User: What surface of the target does this minibinder cover? The target is a PadR-family DNA-binding transcriptional regulator from Clostridiaceae, possibly a single domain of it.

Target sequence: MARNKSLEMGELTDAYYYILLSLIKPKHGYLIMKSVEEMSEGAFSIGPASLYTSIKKLLDAEFIKLTQESEQKKVYVVTDNGIESLKNEIKRKSKMIKIAEKIFNDEEML

Starting binder: VEEQFEKLMDKILKKAEEEPDEDPEDLYNYAFDQMMDLLDKFISDSPDEEEEEEYAKLFASNYPAAKKLIKKLKKKKKKKKS

Here is the predicted structure of the unmutated complex.
């Protein structure tokens, strides 16, 4: 329920955000987990269960697609819809940062 | 479902034995993909919170175990080649 509300409102969870970023170039599932941890410099990691759930939801939402599927290997990549969602999330995060920086600067806490 | 995860563990180890020069990361991904396929057979199209928690537990226990067994098997084979 909460995840549907996030996607419905155009917001991305942190997991979806990093997974979509990792899939700008095609990757298989293990490499997604590795890439997410590396790009966040260890600040964020995704476990296999969370990745499984996220992949199913992102496929259903058509934010990612399979580029290769065989018994031995599944490879995913972000779609144009997924890229649009990323761009919207970047705008949302940028606005949140500007608001917080102004408040902290007004209070001389930066 | 637990019996089928046991059979899947055997399948994963057999593949690792048959492909001793395989990059471990490709085997880790093989295990991940196989566990996804297994769960896809048993999970509903729109799982509720209880069902999602159930397969999270199955993944959380079985996937690290599979990676550990792959590492152990590859270490054992390297010792026998000396």

Reply: It covers a helical patch containing the target's Y30, M33, P48 and Y52, bordered by the lysines K34, K56 and K74. The binder meets it with its second and third helices. Every structure and outcome here is computed, not measured.

User: Would F to V at position 32 tighten or loosen the grip on the target?

Reply: Loosen it greatly, by prediction. The binder's F32, in the second helix, nestles against the target's G29, M33, P48, L51 and I55. With valine, no reliable bound arrangement emerges, probably because it is too short to fill that hydrophobic hollow.

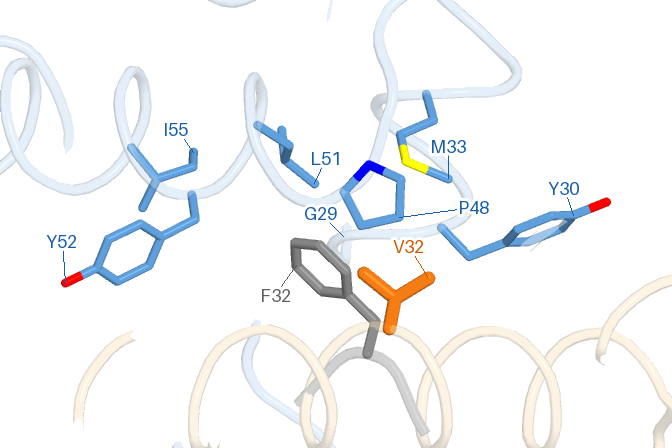
F to V at position 32 near the target's M33, P48 and L51, with the old side chain gray, the new one orange and target residues blue. Here and below, any dashes link polar atoms that lie close in one sampled model; some don't hold up in repeat predictions, and the text doesn't count them.

User: True or false: compared with the running best, Y to W at position 63 changes binding very little.

Reply: False; predicted binding deteriorates sharply. The tyrosine, in the third helix, rests on the target's M33 and P48. Tryptophan keeps P48 but trades M33 for Y30, and the binder's N29 loses its hydrogen bonds to the target's backbone. The larger ring may push the neighboring helix out of place.

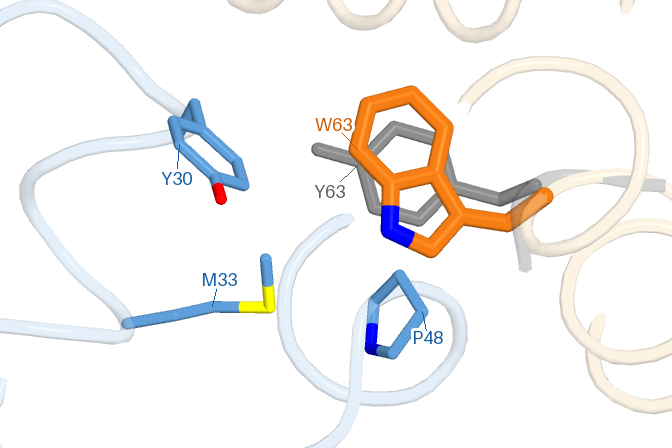
Y to W at position 63, with the target's Y30, M33 and P48.

User: Is binding impaired by Y to L at position 28?

Reply: Yes, severely, in the prediction. Both side chains touch the target's Y30, so the contacts don't explain it. A flat aromatic ring may suit that tyrosine better.

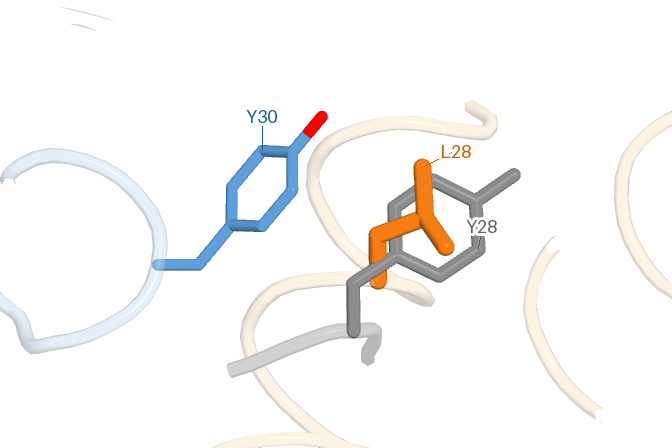
Y to L at position 28, beside the target's Y30.

User: Does N to M at position 29 leave the binder's affinity intact?

Reply: No, predicted affinity drops. The asparagine hydrogen-bonds to the target's H28 and the backbone of G29 and Y30. Methionine lies against H28, Y30 and L31 but makes none of those bonds, and the added hydrophobic contact apparently cannot compensate.

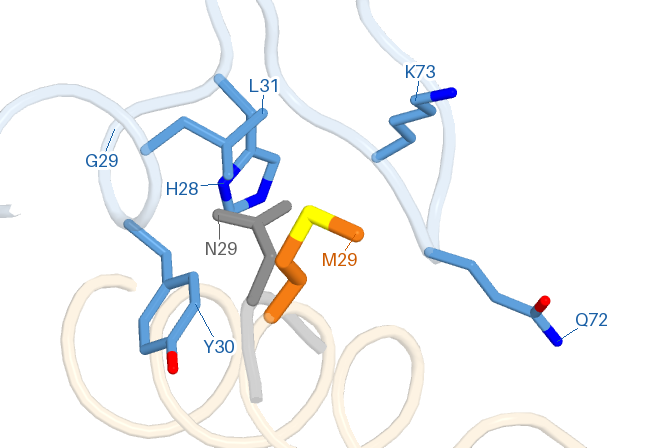
N to M at position 29, with the target's H28, G29, Y30 and L31.

User: Would D to F at position 33 help or hurt the interaction?

Reply: It is predicted to hurt badly. The aspartate sits against the target's K74 and hydrogen-bonds to its backbone. Phenylalanine cannot make that bond and may crowd the strand; the complex has no dependable model.

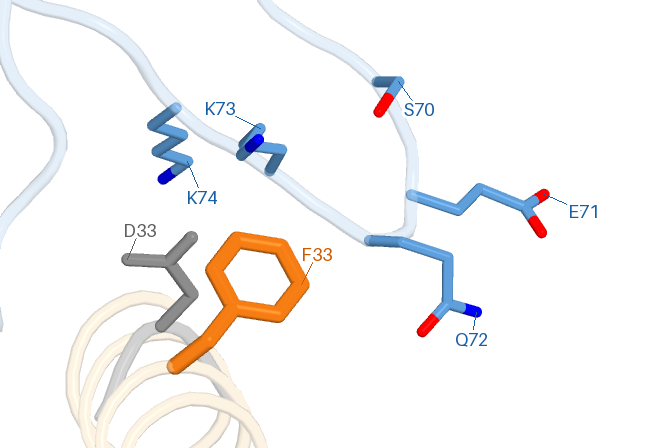
D to F at position 33, along the target's S70 to K74.

User: Would F to M at position 32 tighten or loosen the grip?

Reply: Loosen it, the model says. Methionine keeps the target's G29, M33 and L51 and adds Y30, but gives up P48 and I55. Its length probably fills the hollow better than valine does, though less well than a ring.

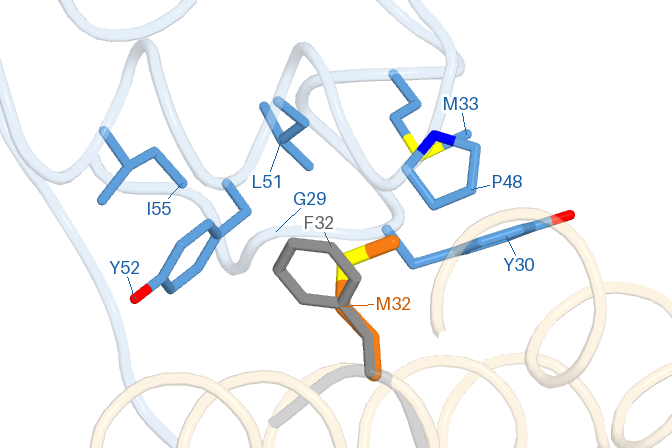
F to M at position 32, among the target's G29, Y30, M33, P48, L51 and I55.

User: True or false: N to G at position 29 changes binding very little.

Reply: False; computed binding deteriorates. Glycine only grazes the target's H28 and Y30, and the hydrogen bonds vanish. Methionine loses them too, which suggests that the amide matters more than size.

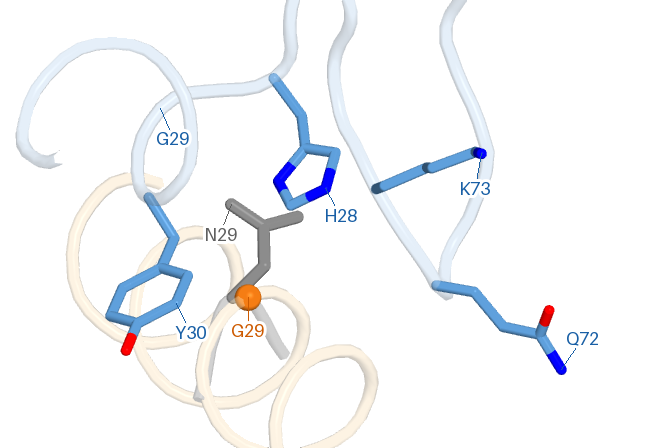
N to G at position 29, with the target's H28, G29 and Y30.

User: Is binding impaired by M to L at position 36?

Reply: Yes, it is predicted to be heavily impaired. The methionine lies against the target's Y52 and I55, whereas leucine yields no trustworthy placement of the binder. Its forked end may fit poorly where a flexible chain can adapt.

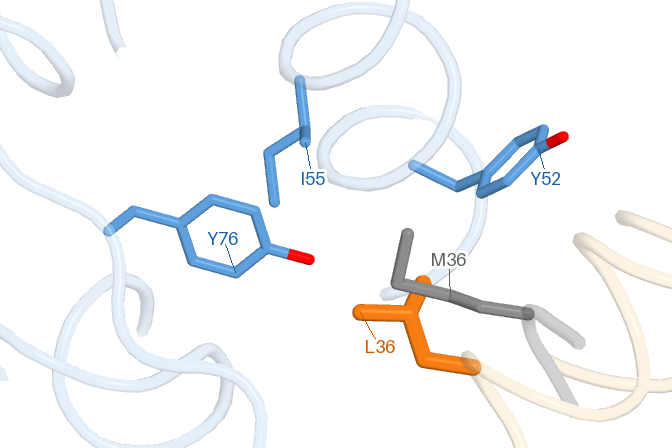
M to L at position 36, near the target's Y52, I55 and Y76.

User: Does M to T at position 36 leave affinity intact?

Reply: No, predicted affinity actually increases. Threonine keeps the target's Y52 and lets go of I55, while the binder's D40 gains a backbone hydrogen bond with Y52. Being smaller than methionine or leucine, it may let the helix settle closer. This becomes the running best, and later rounds carry T36.

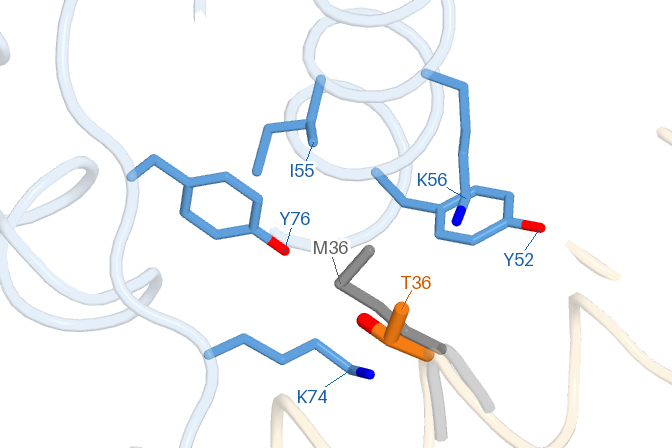
M to T at position 36, with the target's Y52, I55 and K56.

User: Would D to A at position 33 help or hurt?

Reply: Hurt, and by a wide predicted margin. Alanine touches the target's K73 instead of bonding to the K74 backbone. The binder's Q34 gains a hydrogen bond to the target's E71 backbone, but its N29 loses the one to G29, and its D37 ends up near the like-charged E69. The aspartate seems to hold the helix in position.

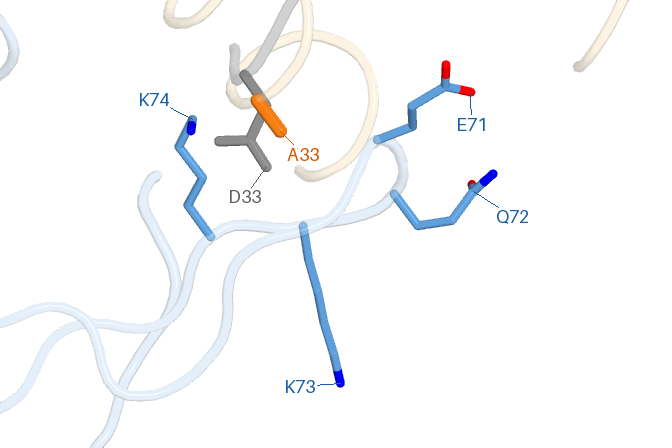
D to A at position 33, with the target's E71 to K74.

User: Would D to S at position 37 tighten or loosen the grip?

Reply: It is expected to loosen it. The aspartate forms a salt bridge with the target's K74, which short, neutral serine hardly reaches. The binder's Q34 again gains its bond to E71, but that apparently doesn't replace the charge pair.

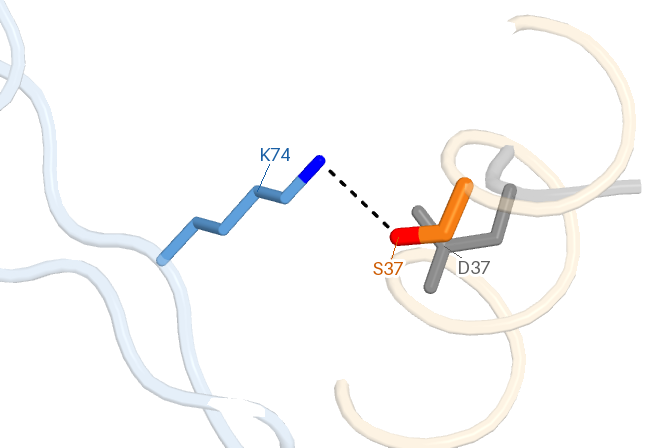
D to S at position 37, facing the target's K74.

User: True or false: A to I at position 56 changes binding very little.

Reply: False; predicted binding improves. In the third helix, alanine just brushes the target's A49, and isoleucine brushes A49 and T53, too little to explain the gain. Elsewhere, the binder's E25, Y30 and Q34 gain contacts with the target's K34, Q72 and E71 respectively, while its F59 leaves Y52 and its D40 loses the backbone bond. The extra bulk may reseat the binder. The running best now carries T36 and I56.

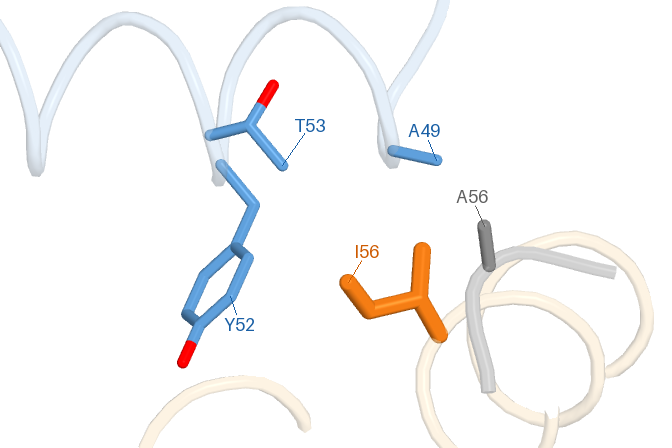
A to I at position 56, with the target's A49, Y52 and T53.

User: Is binding impaired by E to D at position 53?

Reply: No, it is predicted to be preserved. Neither residue makes lasting contact with the target, and the charge is unchanged. The running best keeps its glutamate.

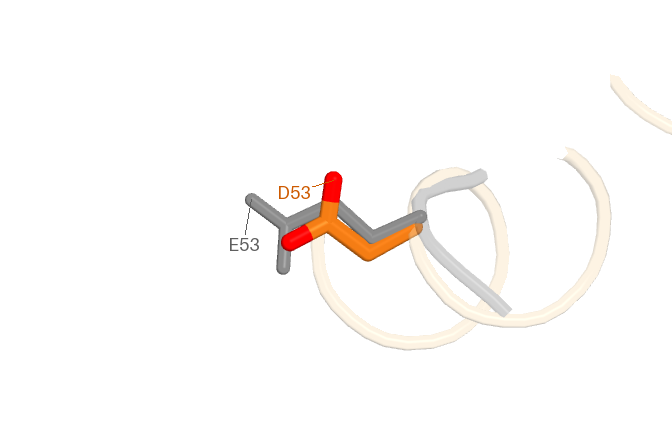
E to D at position 53, with no target residue close enough to draw.

User: With I56 in place, does D to A at position 33 leave affinity intact?

Reply: No, computed affinity drops again, though less steeply. Alanine once more trades the target's K74 for K73, the binder's N29 loses its bond to G29, and its D37 nears E69. The repeat suggests that the aspartate's backbone bond matters in both settings.

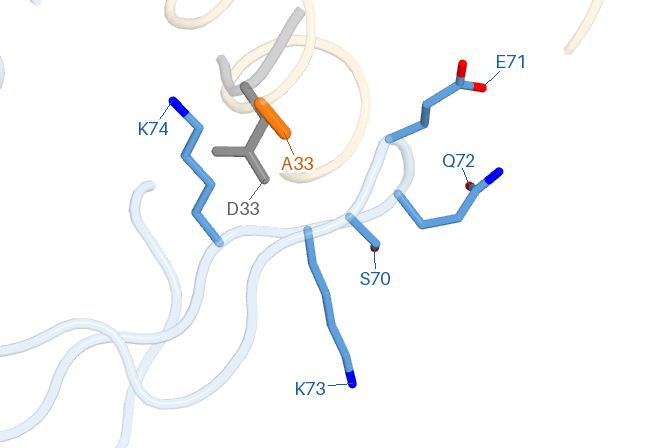
D to A at position 33, beside the target's S70 to K74.

User: Would Y to A at position 28 help or hurt?

Reply: Hurt, according to the prediction. Alanine still touches the target's Y30, presumably over less surface. The contacts don't show why the penalty is milder than leucine's earlier one.

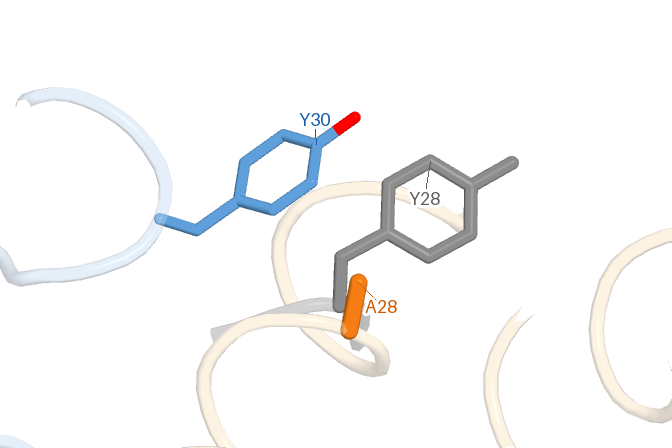
Y to A at position 28, next to the target's Y30.

User: Would E to D at position 25 tighten or loosen the grip?

Reply: Neither, likely, going by the model. Aspartate stops packing against the target's K34 but keeps the salt bridge and the Y30 contact, and the binder's D26 gains a hydrogen bond to H28. Charge seems to count more than length. The swap is not kept.

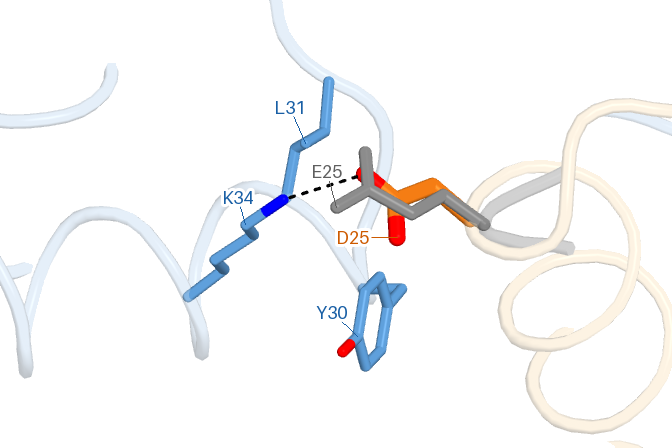
E to D at position 25, with the target's Y30, L31 and K34.

User: True or false: Q to R at position 34 changes binding very little.

Reply: True, as predicted. Both long, polar side chains hydrogen-bond to the backbone of the target's E71 loop. Glutamine stays in the running best.

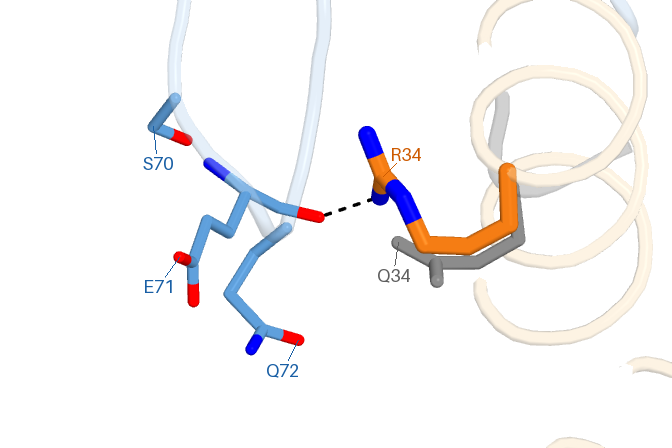
Q to R at position 34, with the target's S70, E71 and Q72.

User: Is binding impaired by Q to P at position 34?

Reply: Yes, predicted binding suffers greatly. Proline loses the bond to the target's E71 and makes no stable contact of its own. It also lacks the backbone NH that a helix needs, so it may distort the stretch carrying the binder's F32 and D33.

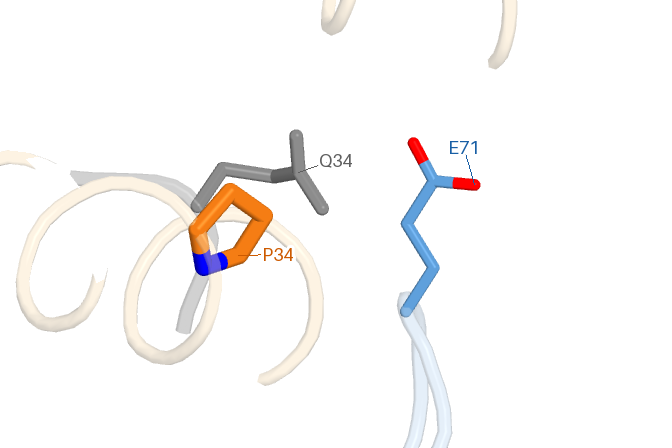
Q to P at position 34, near the target's E71.

User: Does Y to R at position 28 leave affinity intact?

Reply: No, modelled affinity drops steeply. Arginine still lies against the target's Y30, but the binder's N29 loses its bond to the G29 backbone. Leucine, alanine and arginine all lack the ring, which may be what seats this part of the helix.

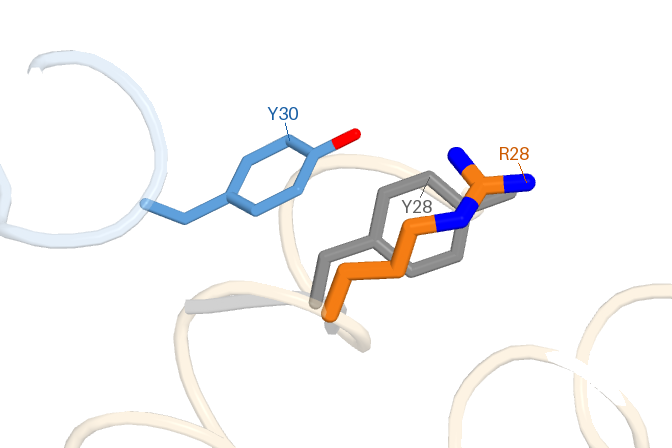
Y to R at position 28, against the target's Y30.

User: Which design comes out best, and what does this target want?

Reply: The best carries M to T at position 36 and A to I at position 56. It is predicted to bind better than the start, with a confidently modelled interface.

Final binder: VEEQFEKLMDKILKKAEEEPDEDPEDLYNYAFDQMTDLLDKFISDSPDEEEEEEYIKLFASNYPAAKKLIKKLKKKKKKKKS

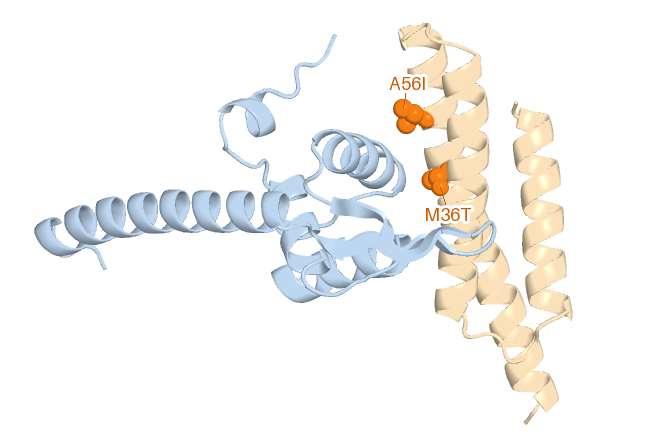
The whole final complex, with the target pale blue, the binder pale orange and the side chains that differ from the start as orange spheres.

The predictions favor an aromatic core on the binder: F32 in the hollow by the target's M33, P48 and L51, Y28 against its Y30, and Y63 over its M33 and P48. They also favor compact threonine at position 36 beside the target's Y52, and isoleucine over alanine at 56.

Around that core, they favor N29 and D33 for hydrogen bonds to the target's backbone, a long polar residue at 34, and acids at 25 and 37 facing the target's K34 and K74. The binder's L39, D40, I43 and F59 also make contact, but no swap tests them.

They argue against losing the rings at 28 and 32, enlarging the one at 63, stripping the polar groups from 29 and 33 or the charge from 37, and placing leucine at 36 or proline at 34.